# Mutating a nanobody against a DUF2489 protein

The target was the DUF2489 domain-containing protein from Paenibacillus dendritiformis.

Target sequence: MGDNRAGIEETKSILRRMISKDIAIHTGCHLLSGMYHRGAHWVWYDFAEYCSLLQDVPLPPEYLQWNQSALGERLAKLDIYEEPVLKLARQLLAELEEGFDLP

Starting nanobody, numbered sequentially along the chain: QVQLVESGGGLVQPGGSLRLSCAASGFTFSDYAMTWVRQAPGKGPEWIAVILILGTTYRTDSTKGRFTISRDNAKNTLYLQMTSLKPEDTALYYCAKDLGKNPARYLKYRGPGTQVTVSS

Predicted starting complex, target first:
């Protein structure tokens, strides 16, 4: 119930890595899974909806287990959704740095 | 820069209907969740509904089933369809761009509002 400052700082770190492209958007979505803060920011709700569209894209440790043509088709979704997801990641990071996400 | 202009309010009898509109400019409308908020005389602002970028909506319990939020991204316009209006719905209704359920935050990115008065 107390202050979840460590979780917030981890969330900011993951968002920065997505924005700088250290990690791909679907990897960032996966790492942020379960960190969603209901009701504080509608940006979280939009971000979660876009992340759900990427649920069927394999994560990097899975790539060698896939047929490479099928993998390529799934990875193409990242090109489609990268810009909207990164726009939302930037918006959410700005909100978290202002502190408006707290209950 | 950001401009939101509400319209469609007025005086209606209980049980009546109104459709509010909010014309948006100065930002990429389709990139943001949009909200309706109302403020009754002598009370604080009350969040009513939100429509997300991909079209999902959420509504306050008190308006569930009577008020429907929608958007037309081609026209940069947000709507609130109100039905079965009651005297307690009398308020200034305004739309807002952004950022959670906290109505105080909406003050930065809202229009001047449109008055809805429900009176017998």
């Amino acid at each position: 119930m107390g202050d979840n400052r460590a979780g917030i700082e981890e969330t900011k770190s993951i968002l920065r890595r997505m924005i700088s492209k250290d990690i791909a958007i679907h990897t960032g979505c996966h790492l942020l899974s379960g960190m969603y803060h209901r009701g504080a920011h509608w940006v979280w709700y939009d971000f979660a909806e876009y992340c759900s569209l990427l649920q069927d894209v394999p994560l990097p440790p899975e790539y060698l287990q896939w047929n490479q043509s099928a993998l390529g088709e799934r990875l193409a979704k990242l090109d489609i959704y990268e810009e909207p997801v990164l726009k939302l990641a930037r918006q959410l990071l700005a909100e978290l740095e202002e502190g408006f996400d707290l209950p | 820069q950001v401009q939101l202009v509400e319209s469609g309010g007025g005086l209606v009898q209980p049980g009546g209907s109104l459709r509010l509109s909010c014309a948006a400019s100065g930002f990429t409308f389709s990139d943001y969740a949009m909200t309706w908020v109302r403020q009754a005389p002598g009370k604080g602002p009350e969040w009513i509904a939100v429509i997300l970028i991909l079209g999902t909506t959420y509504r306050t319990d008190s308006t569930k089933g009577r008020f429907t939020i929608s958007r037309d991204n081609a026209k940069n316009t947000l709507y609130l369809q109100m039905t079965s209006l009651k005297p307690e719905d009398t308020a200034l209704y305004y739309c807002a761009k952004d950022l959670g359920k906290n109505p105080a935050r909406y003050l930065k990115y809202r229009g001047p509002g449109t008055q809805v008065t429900v009176s017998s």

All structures and binding effects described here were computed, not measured.

## Trial 1: L52K

The predicted effect of L52K, in the binder's CDR2, was strongly negative. Leucine had rested against target W42, Y45 and D46, whereas the lysine variant could not be placed reliably. Burying a charge beside two aromatic rings probably cost more than the nearby aspartate could repay.

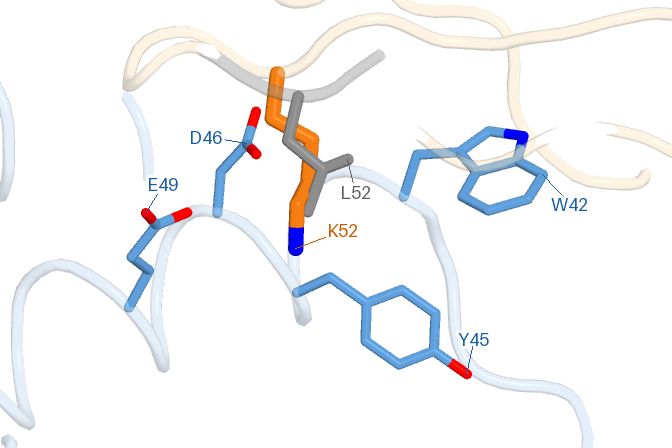
L52K beside target W42, Y45, D46 and E49, with the old side chain gray, the new one orange and target residues blue. Only one of the repeated predictions is pictured each time, with dashes for its possible hydrogen bonds; the discussion ignores those that don't recur across predictions.

## Trial 2: D31Y, K101P and Y106M

Together, D31Y, K101P and Y106M had a large negative predicted effect and left the binding mode uncertain. Binder D31 had formed a salt bridge with target K87, and binder K101 had touched target W42, while binder Y106 had no stable partner. Either the lost charge pair or a proline constraining CDR3 might have been responsible.

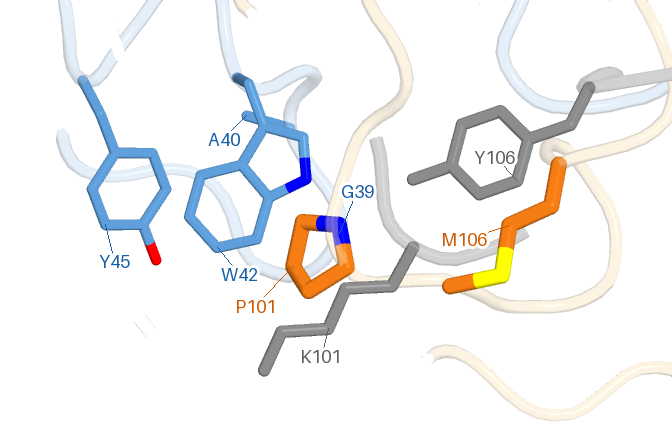
K101P and Y106M, with target G39, A40, W42 and Y45.

## Trial 3: L52F, L54T and L99Y

For L52F, L54T and L99Y, the prediction was strongly negative. Binder L52 had lain against target W42, Y45 and D46, and binder L54 against target E49 and Y50. Binder L99 had only grazed the surface. No dependable complex emerged, perhaps because the new rings crowded the interface or threonine covered too little of it.

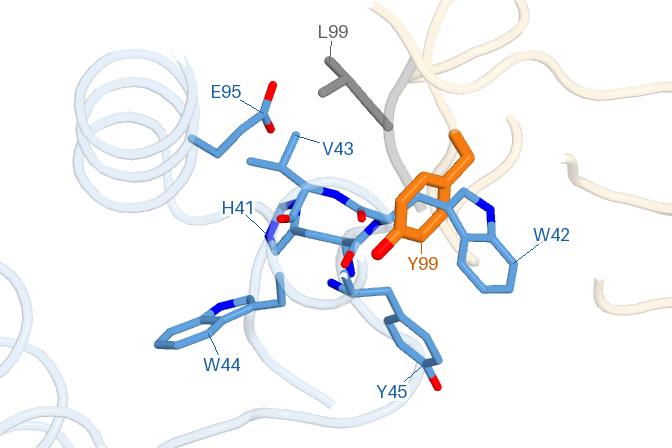
L99Y laid onto the earlier design's pose, near target H41 through Y45 and E95.

## Trial 4: D98A, G100I and N102D

The CDR3 mutations D98A, G100I and N102D had a positive predicted effect. Binder D98 and G100 had made only glancing contact, but A98 settled against target W42, and I100 against target A40 and F100. Position 102 had no lasting contact before or after. Binder K101 gained packing and a hydrogen bond with target Y45, while binder L52 lost target W42.

Better nonpolar contact plausibly explained the gain, although no mutation was tested alone. All three were carried forward.

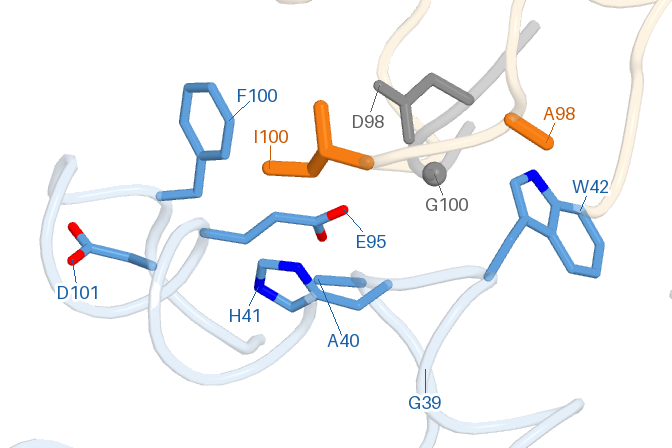
G100I and D98A, with target residues including A40, H41, W42 and F100.

## Trial 5: D31I

D31I, in CDR1, was strongly negative in its predicted effect relative to the new best design so far. It removed the salt bridge to target K87, and the variant had no convincing placement. Isoleucine cannot pair with lysine's charge, which suggested that the acidic group mattered here.

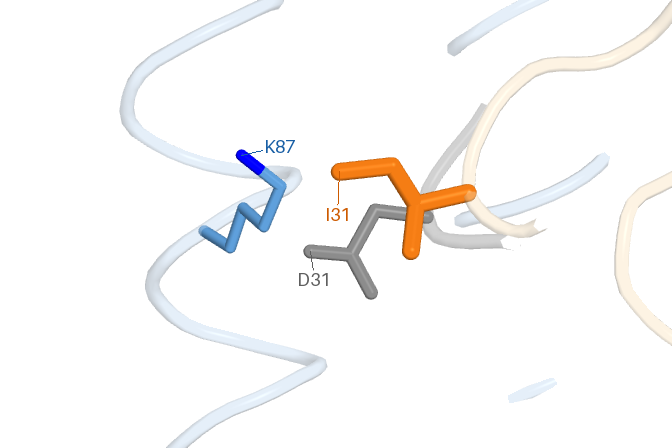
D31I beside target K87.

## Trial 6: K101V

A large negative effect was predicted for K101V. The binder's lysine had hydrogen-bonded to target Y45 and the backbone of target G39, made a backbone-to-backbone bond with target A40, and lain along target W42. With valine, the binding mode was unresolved. Its short, branched side chain probably lacked both the reach and the polar tip required.

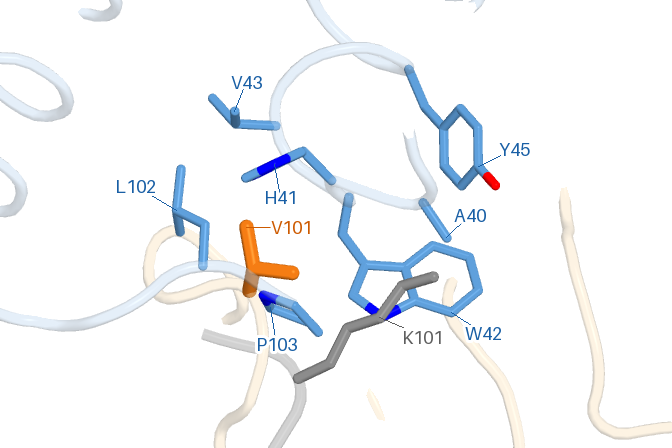
K101V, with target residues including A40, H41, W42 and Y45.

## Trial 7: R105W

With R105W in CDR3, the predicted effect was sharply negative. Arginine had leaned on target F100, and the tryptophan variant yielded no trustworthy complex. An aromatic ring can suit a phenylalanine neighbor, but arginine's flexibility or charged end may have counted for more.

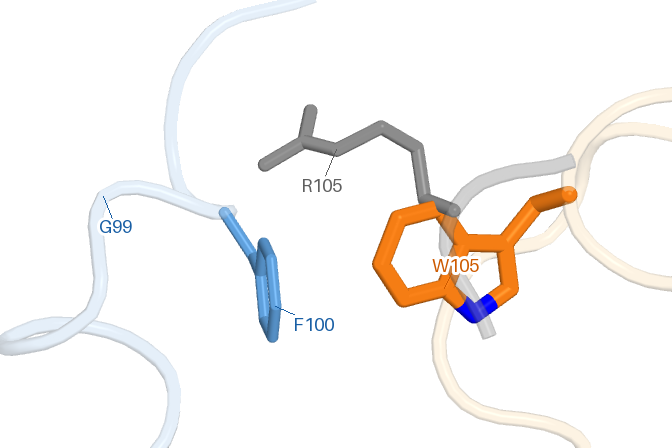
R105W near target G99 and F100.

## Trial 8: Y58L, I100S and K101E

Combining Y58L, I100S and K101E gave a strongly negative prediction, without a reliable binding mode. Binder Y58 had contacted target W42 and Y45, binder I100 had covered target A40 and F100, and binder K101 had supplied hydrogen bonds. Reduced packing and the charge reversal were both plausible causes.

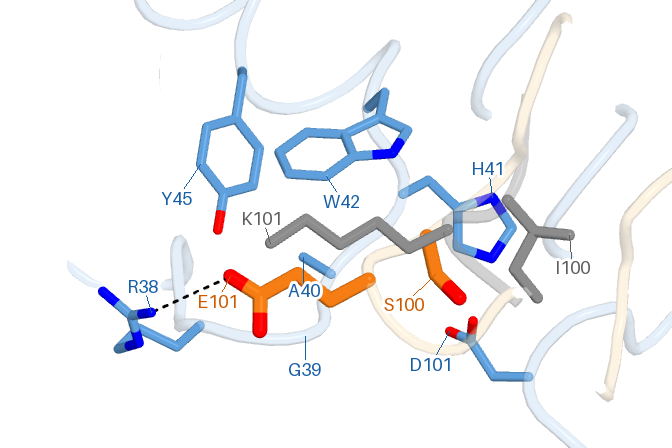
K101E and I100S, with target residues including G39, A40, W42 and Y45.

## Trial 9: R105S

R105S had a large negative predicted effect. Serine was probably too short to replace arginine against target F100, and the variant could not be positioned with confidence. Both a small and a bulky replacement had now fared poorly, so crowding alone seemed an unlikely explanation.

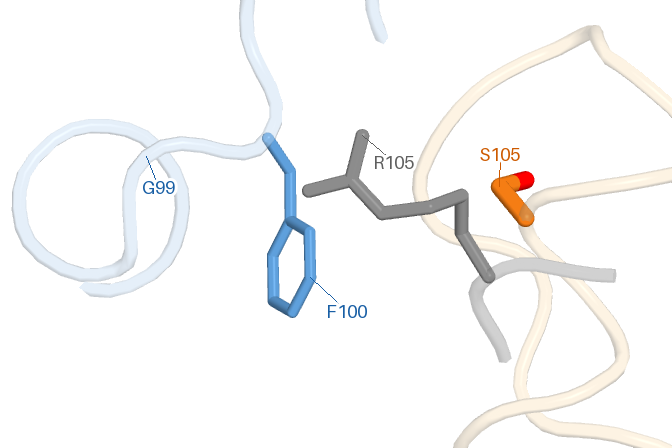
R105S near target G99 and F100.

## Trial 10: L52R

The prediction for L52R was strongly negative. In the best design so far, leucine lay against target Y45 and D46, but arginine gave no credible arrangement. As with lysine, this suggested that a nearby acid did not make this packing position hospitable to positive charge.

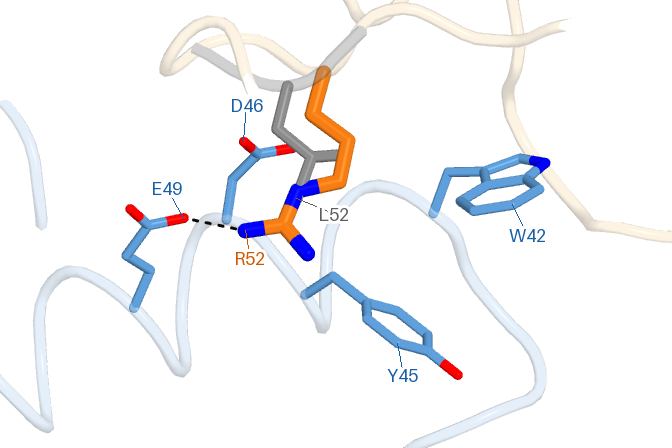
R replacing L in L52R, beside target W42, Y45, D46 and E49.

## Trial 11: R105Y

R105Y produced a negative predicted effect, milder than those of R105W and R105S. Tyrosine kept the contact with target F100, although binder K101 no longer packed against target G39. Touching the phenylalanine was apparently only part of what arginine offered.

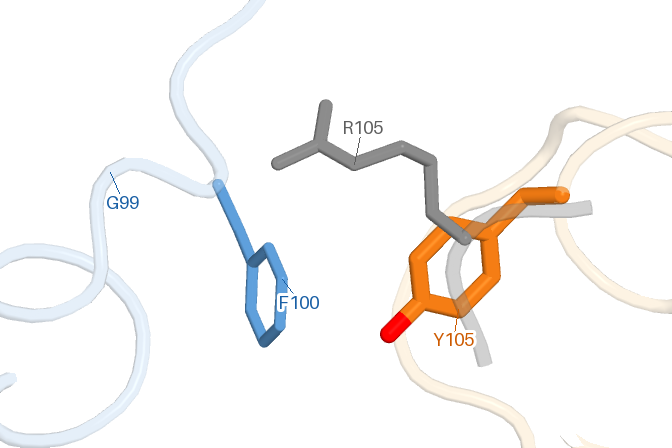
R105Y near target G99 and F100.

## Trial 12: L54M

The predicted effect of L54M, in CDR2, was positive. Leucine had contacted target Y50 in the best design so far, whereas methionine spanned target E49, Y50 and L53. Its longer, unbranched side chain probably followed the helix surface better. Elsewhere, binder K108 gained a salt bridge to target E98, and binder K101 lost its packing against target G39. The mutation was kept.

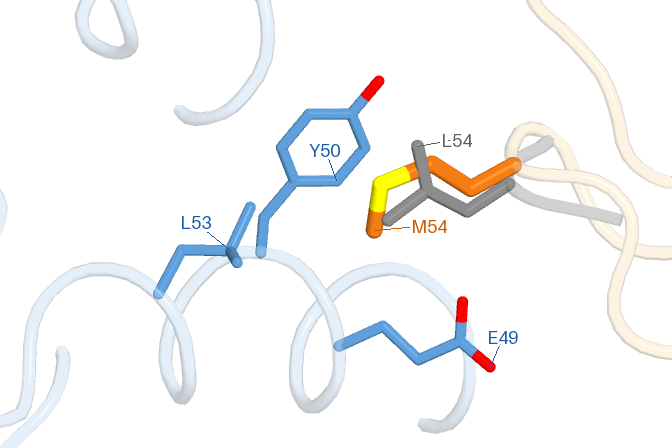
L54M beside target E49, Y50 and L53.

## Trial 13: V50L, I53K and R105V

V50L, I53K and R105V were jointly predicted to have a strongly negative effect. Binder V50 had touched target W42, and binder R105 target F100. Binder I53 had nestled against target D46 and Y50, with its backbone hydrogen-bonded to the aspartate. The variant's placement was too uncertain to show which disruption mattered, though earlier trials made the loss of arginine a suspect.

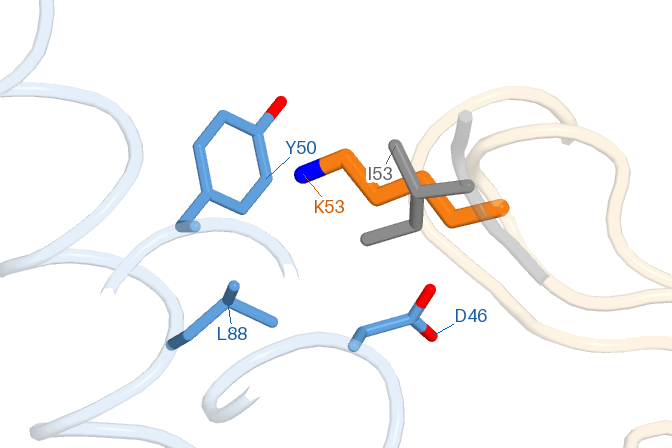
I53K, with target D46, Y50 and L88.

## Trial 14: T56V

For T56V, in CDR2, the predicted effect was large and negative. Threonine had hydrogen-bonded to target E49, while valine merely rested against it. Binder I53, M54 and Y58 also lost contact with target Y50, L53 and W42, respectively, and new contacts from binder D31 and M54 did not compensate. Since valine closely matches threonine in shape, the missing hydroxyl was the likely cause.

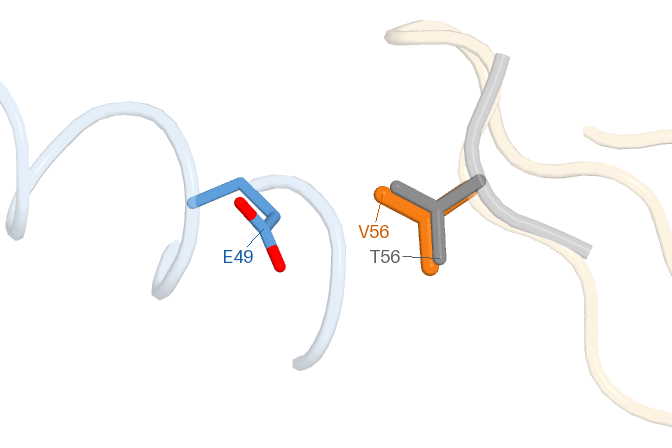
T56V beside target E49.

## Trial 15: D31L, L99K and K108N

A strongly negative prediction followed D31L, L99K and K108N, and no clear binding mode remained. Binder D31 and K108 had formed salt bridges with target K87 and E98, respectively. Binder L99 had touched target E95 and shared a backbone hydrogen bond with target W42. Given the result of D31I, losing the aspartate may have contributed, but the effects could not be separated.

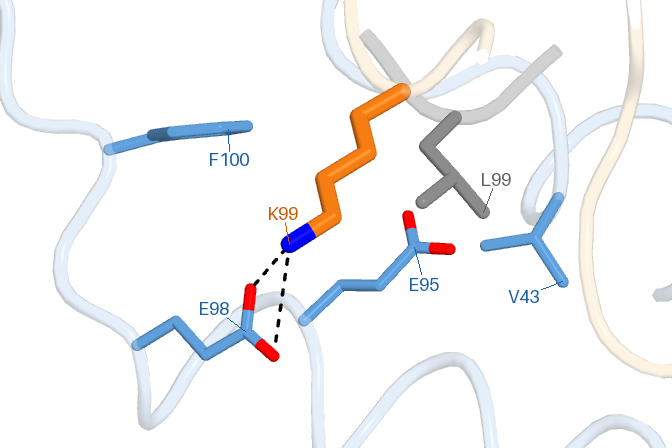
L99K, with target V43, E95, E98 and F100.

## Trial 16: K101Y

K101Y had a sharply negative predicted effect. Lysine had fitted among target A40, H41, W42 and Y45 while hydrogen-bonding to target G39 and Y45. The tyrosine variant could not be placed reliably. Like valine, a rigid ring apparently could not stand in for a flexible chain with a charged tip.

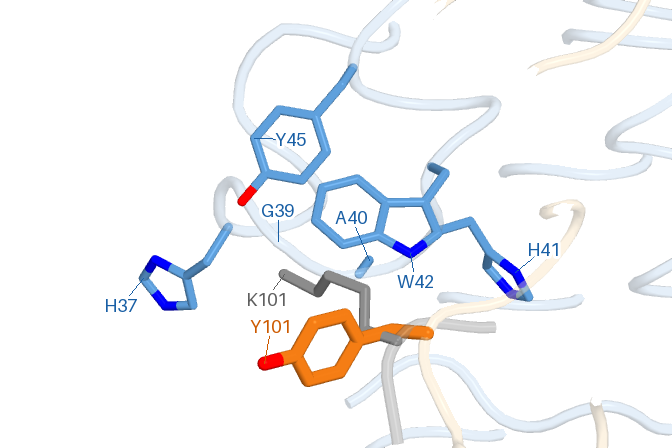
K101Y, with target H37, G39, A40, H41, W42 and Y45.

## Trial 17: D31K, T56N and R105F

The combined predicted effect of D31K, T56N and R105F was strongly negative. The binder shifted, losing its salt bridge to target K87, its hydrogen bond to target E49 and the packing of position 105 against target F100. All three new side chains only brushed the target. CDR2 gained contacts with target W42, D46 and L88 but gave up others along the helix. Each position had proved sensitive alone, so all may have contributed.

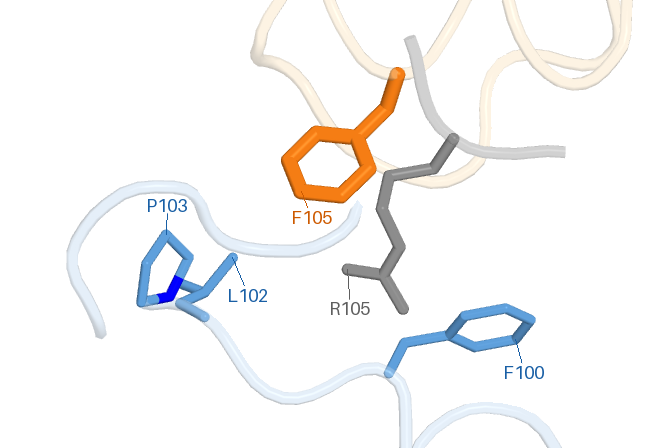
R105F near target F100, L102 and P103.

## Trial 18: Y106L

Y106L, in CDR3, had a positive predicted effect and was kept. Tyrosine had skimmed target F100, and leucine had no consistent target contact. Binder D31 gained packing with target K87, as did binder L52 with target E49. Meanwhile, binder Y58 lost target W42, and binder K108 lost its salt bridge to target E98. These contacts did not clearly explain the improvement.

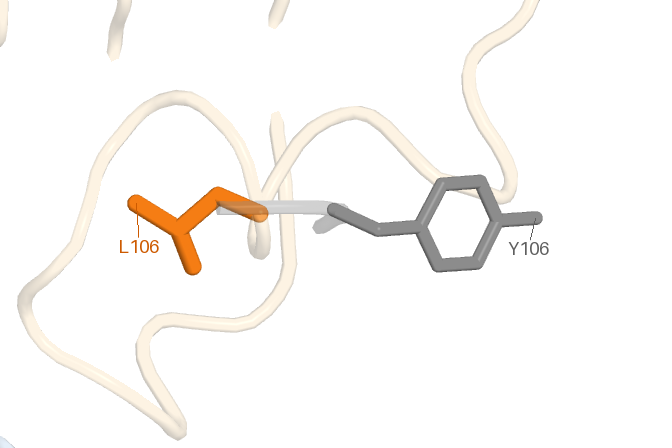
Y106L, with the old binder laid onto the new pose and no target residue close enough to be drawn.

## The resulting design

The best design overall carried L54M, D98A, G100I, N102D and Y106L. Relative to the start, their predicted effect was strongly positive, and the interface was modelled with confidence.

Final sequence: QVQLVESGGGLVQPGGSLRLSCAASGFTFSDYAMTWVRQAPGKGPEWIAVILIMGTTYRTDSTKGRFTISRDNAKNTLYLQMTSLKPEDTALYYCAKALIKDPARLLKYRGPGTQVTVSS

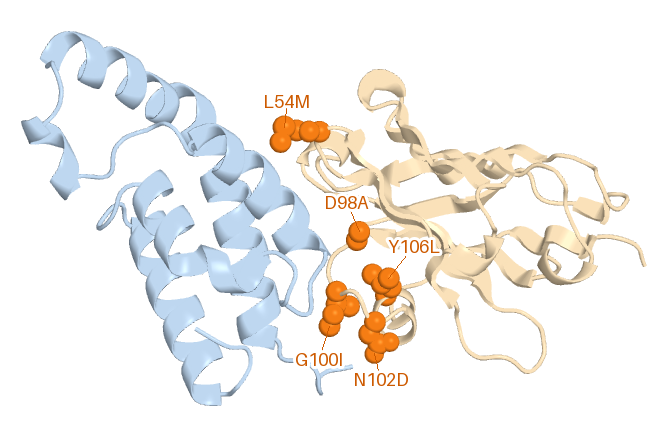
The whole final complex, with the target pale blue, the binder pale orange and side chains that differ from the start as orange spheres.

## What the predictions favored

In CDR2, the predictions favored nonpolar side chains along the target helix from Y45 to L53: leucine at binder position 52, the flexible methionine at 54, and isoleucine at 53, though that position was never varied alone. Two polar anchors also appeared important, the hydroxyl of binder T56 for target E49 and, in CDR1, the acid of binder D31 for target K87.

In CDR3, they favored lysine at 101, for packing and hydrogen bonds from target G39 to Y45, and arginine at 105, which in the final model lay against target F100 and hydrogen-bonded to the backbones of target F100 and L102. Binder A98 joined W47 and V50 around target W42, and binder I100 covered target H41 and F100, although A98 and I100 were introduced only as a group with D102. Leucine was preferred to tyrosine at 106 for unclear reasons.

The predictions argued against positive charge at binder position 52, against removing the acid at 31 or the hydroxyl at 56, and against replacing K101 or R105 with either short or aromatic side chains.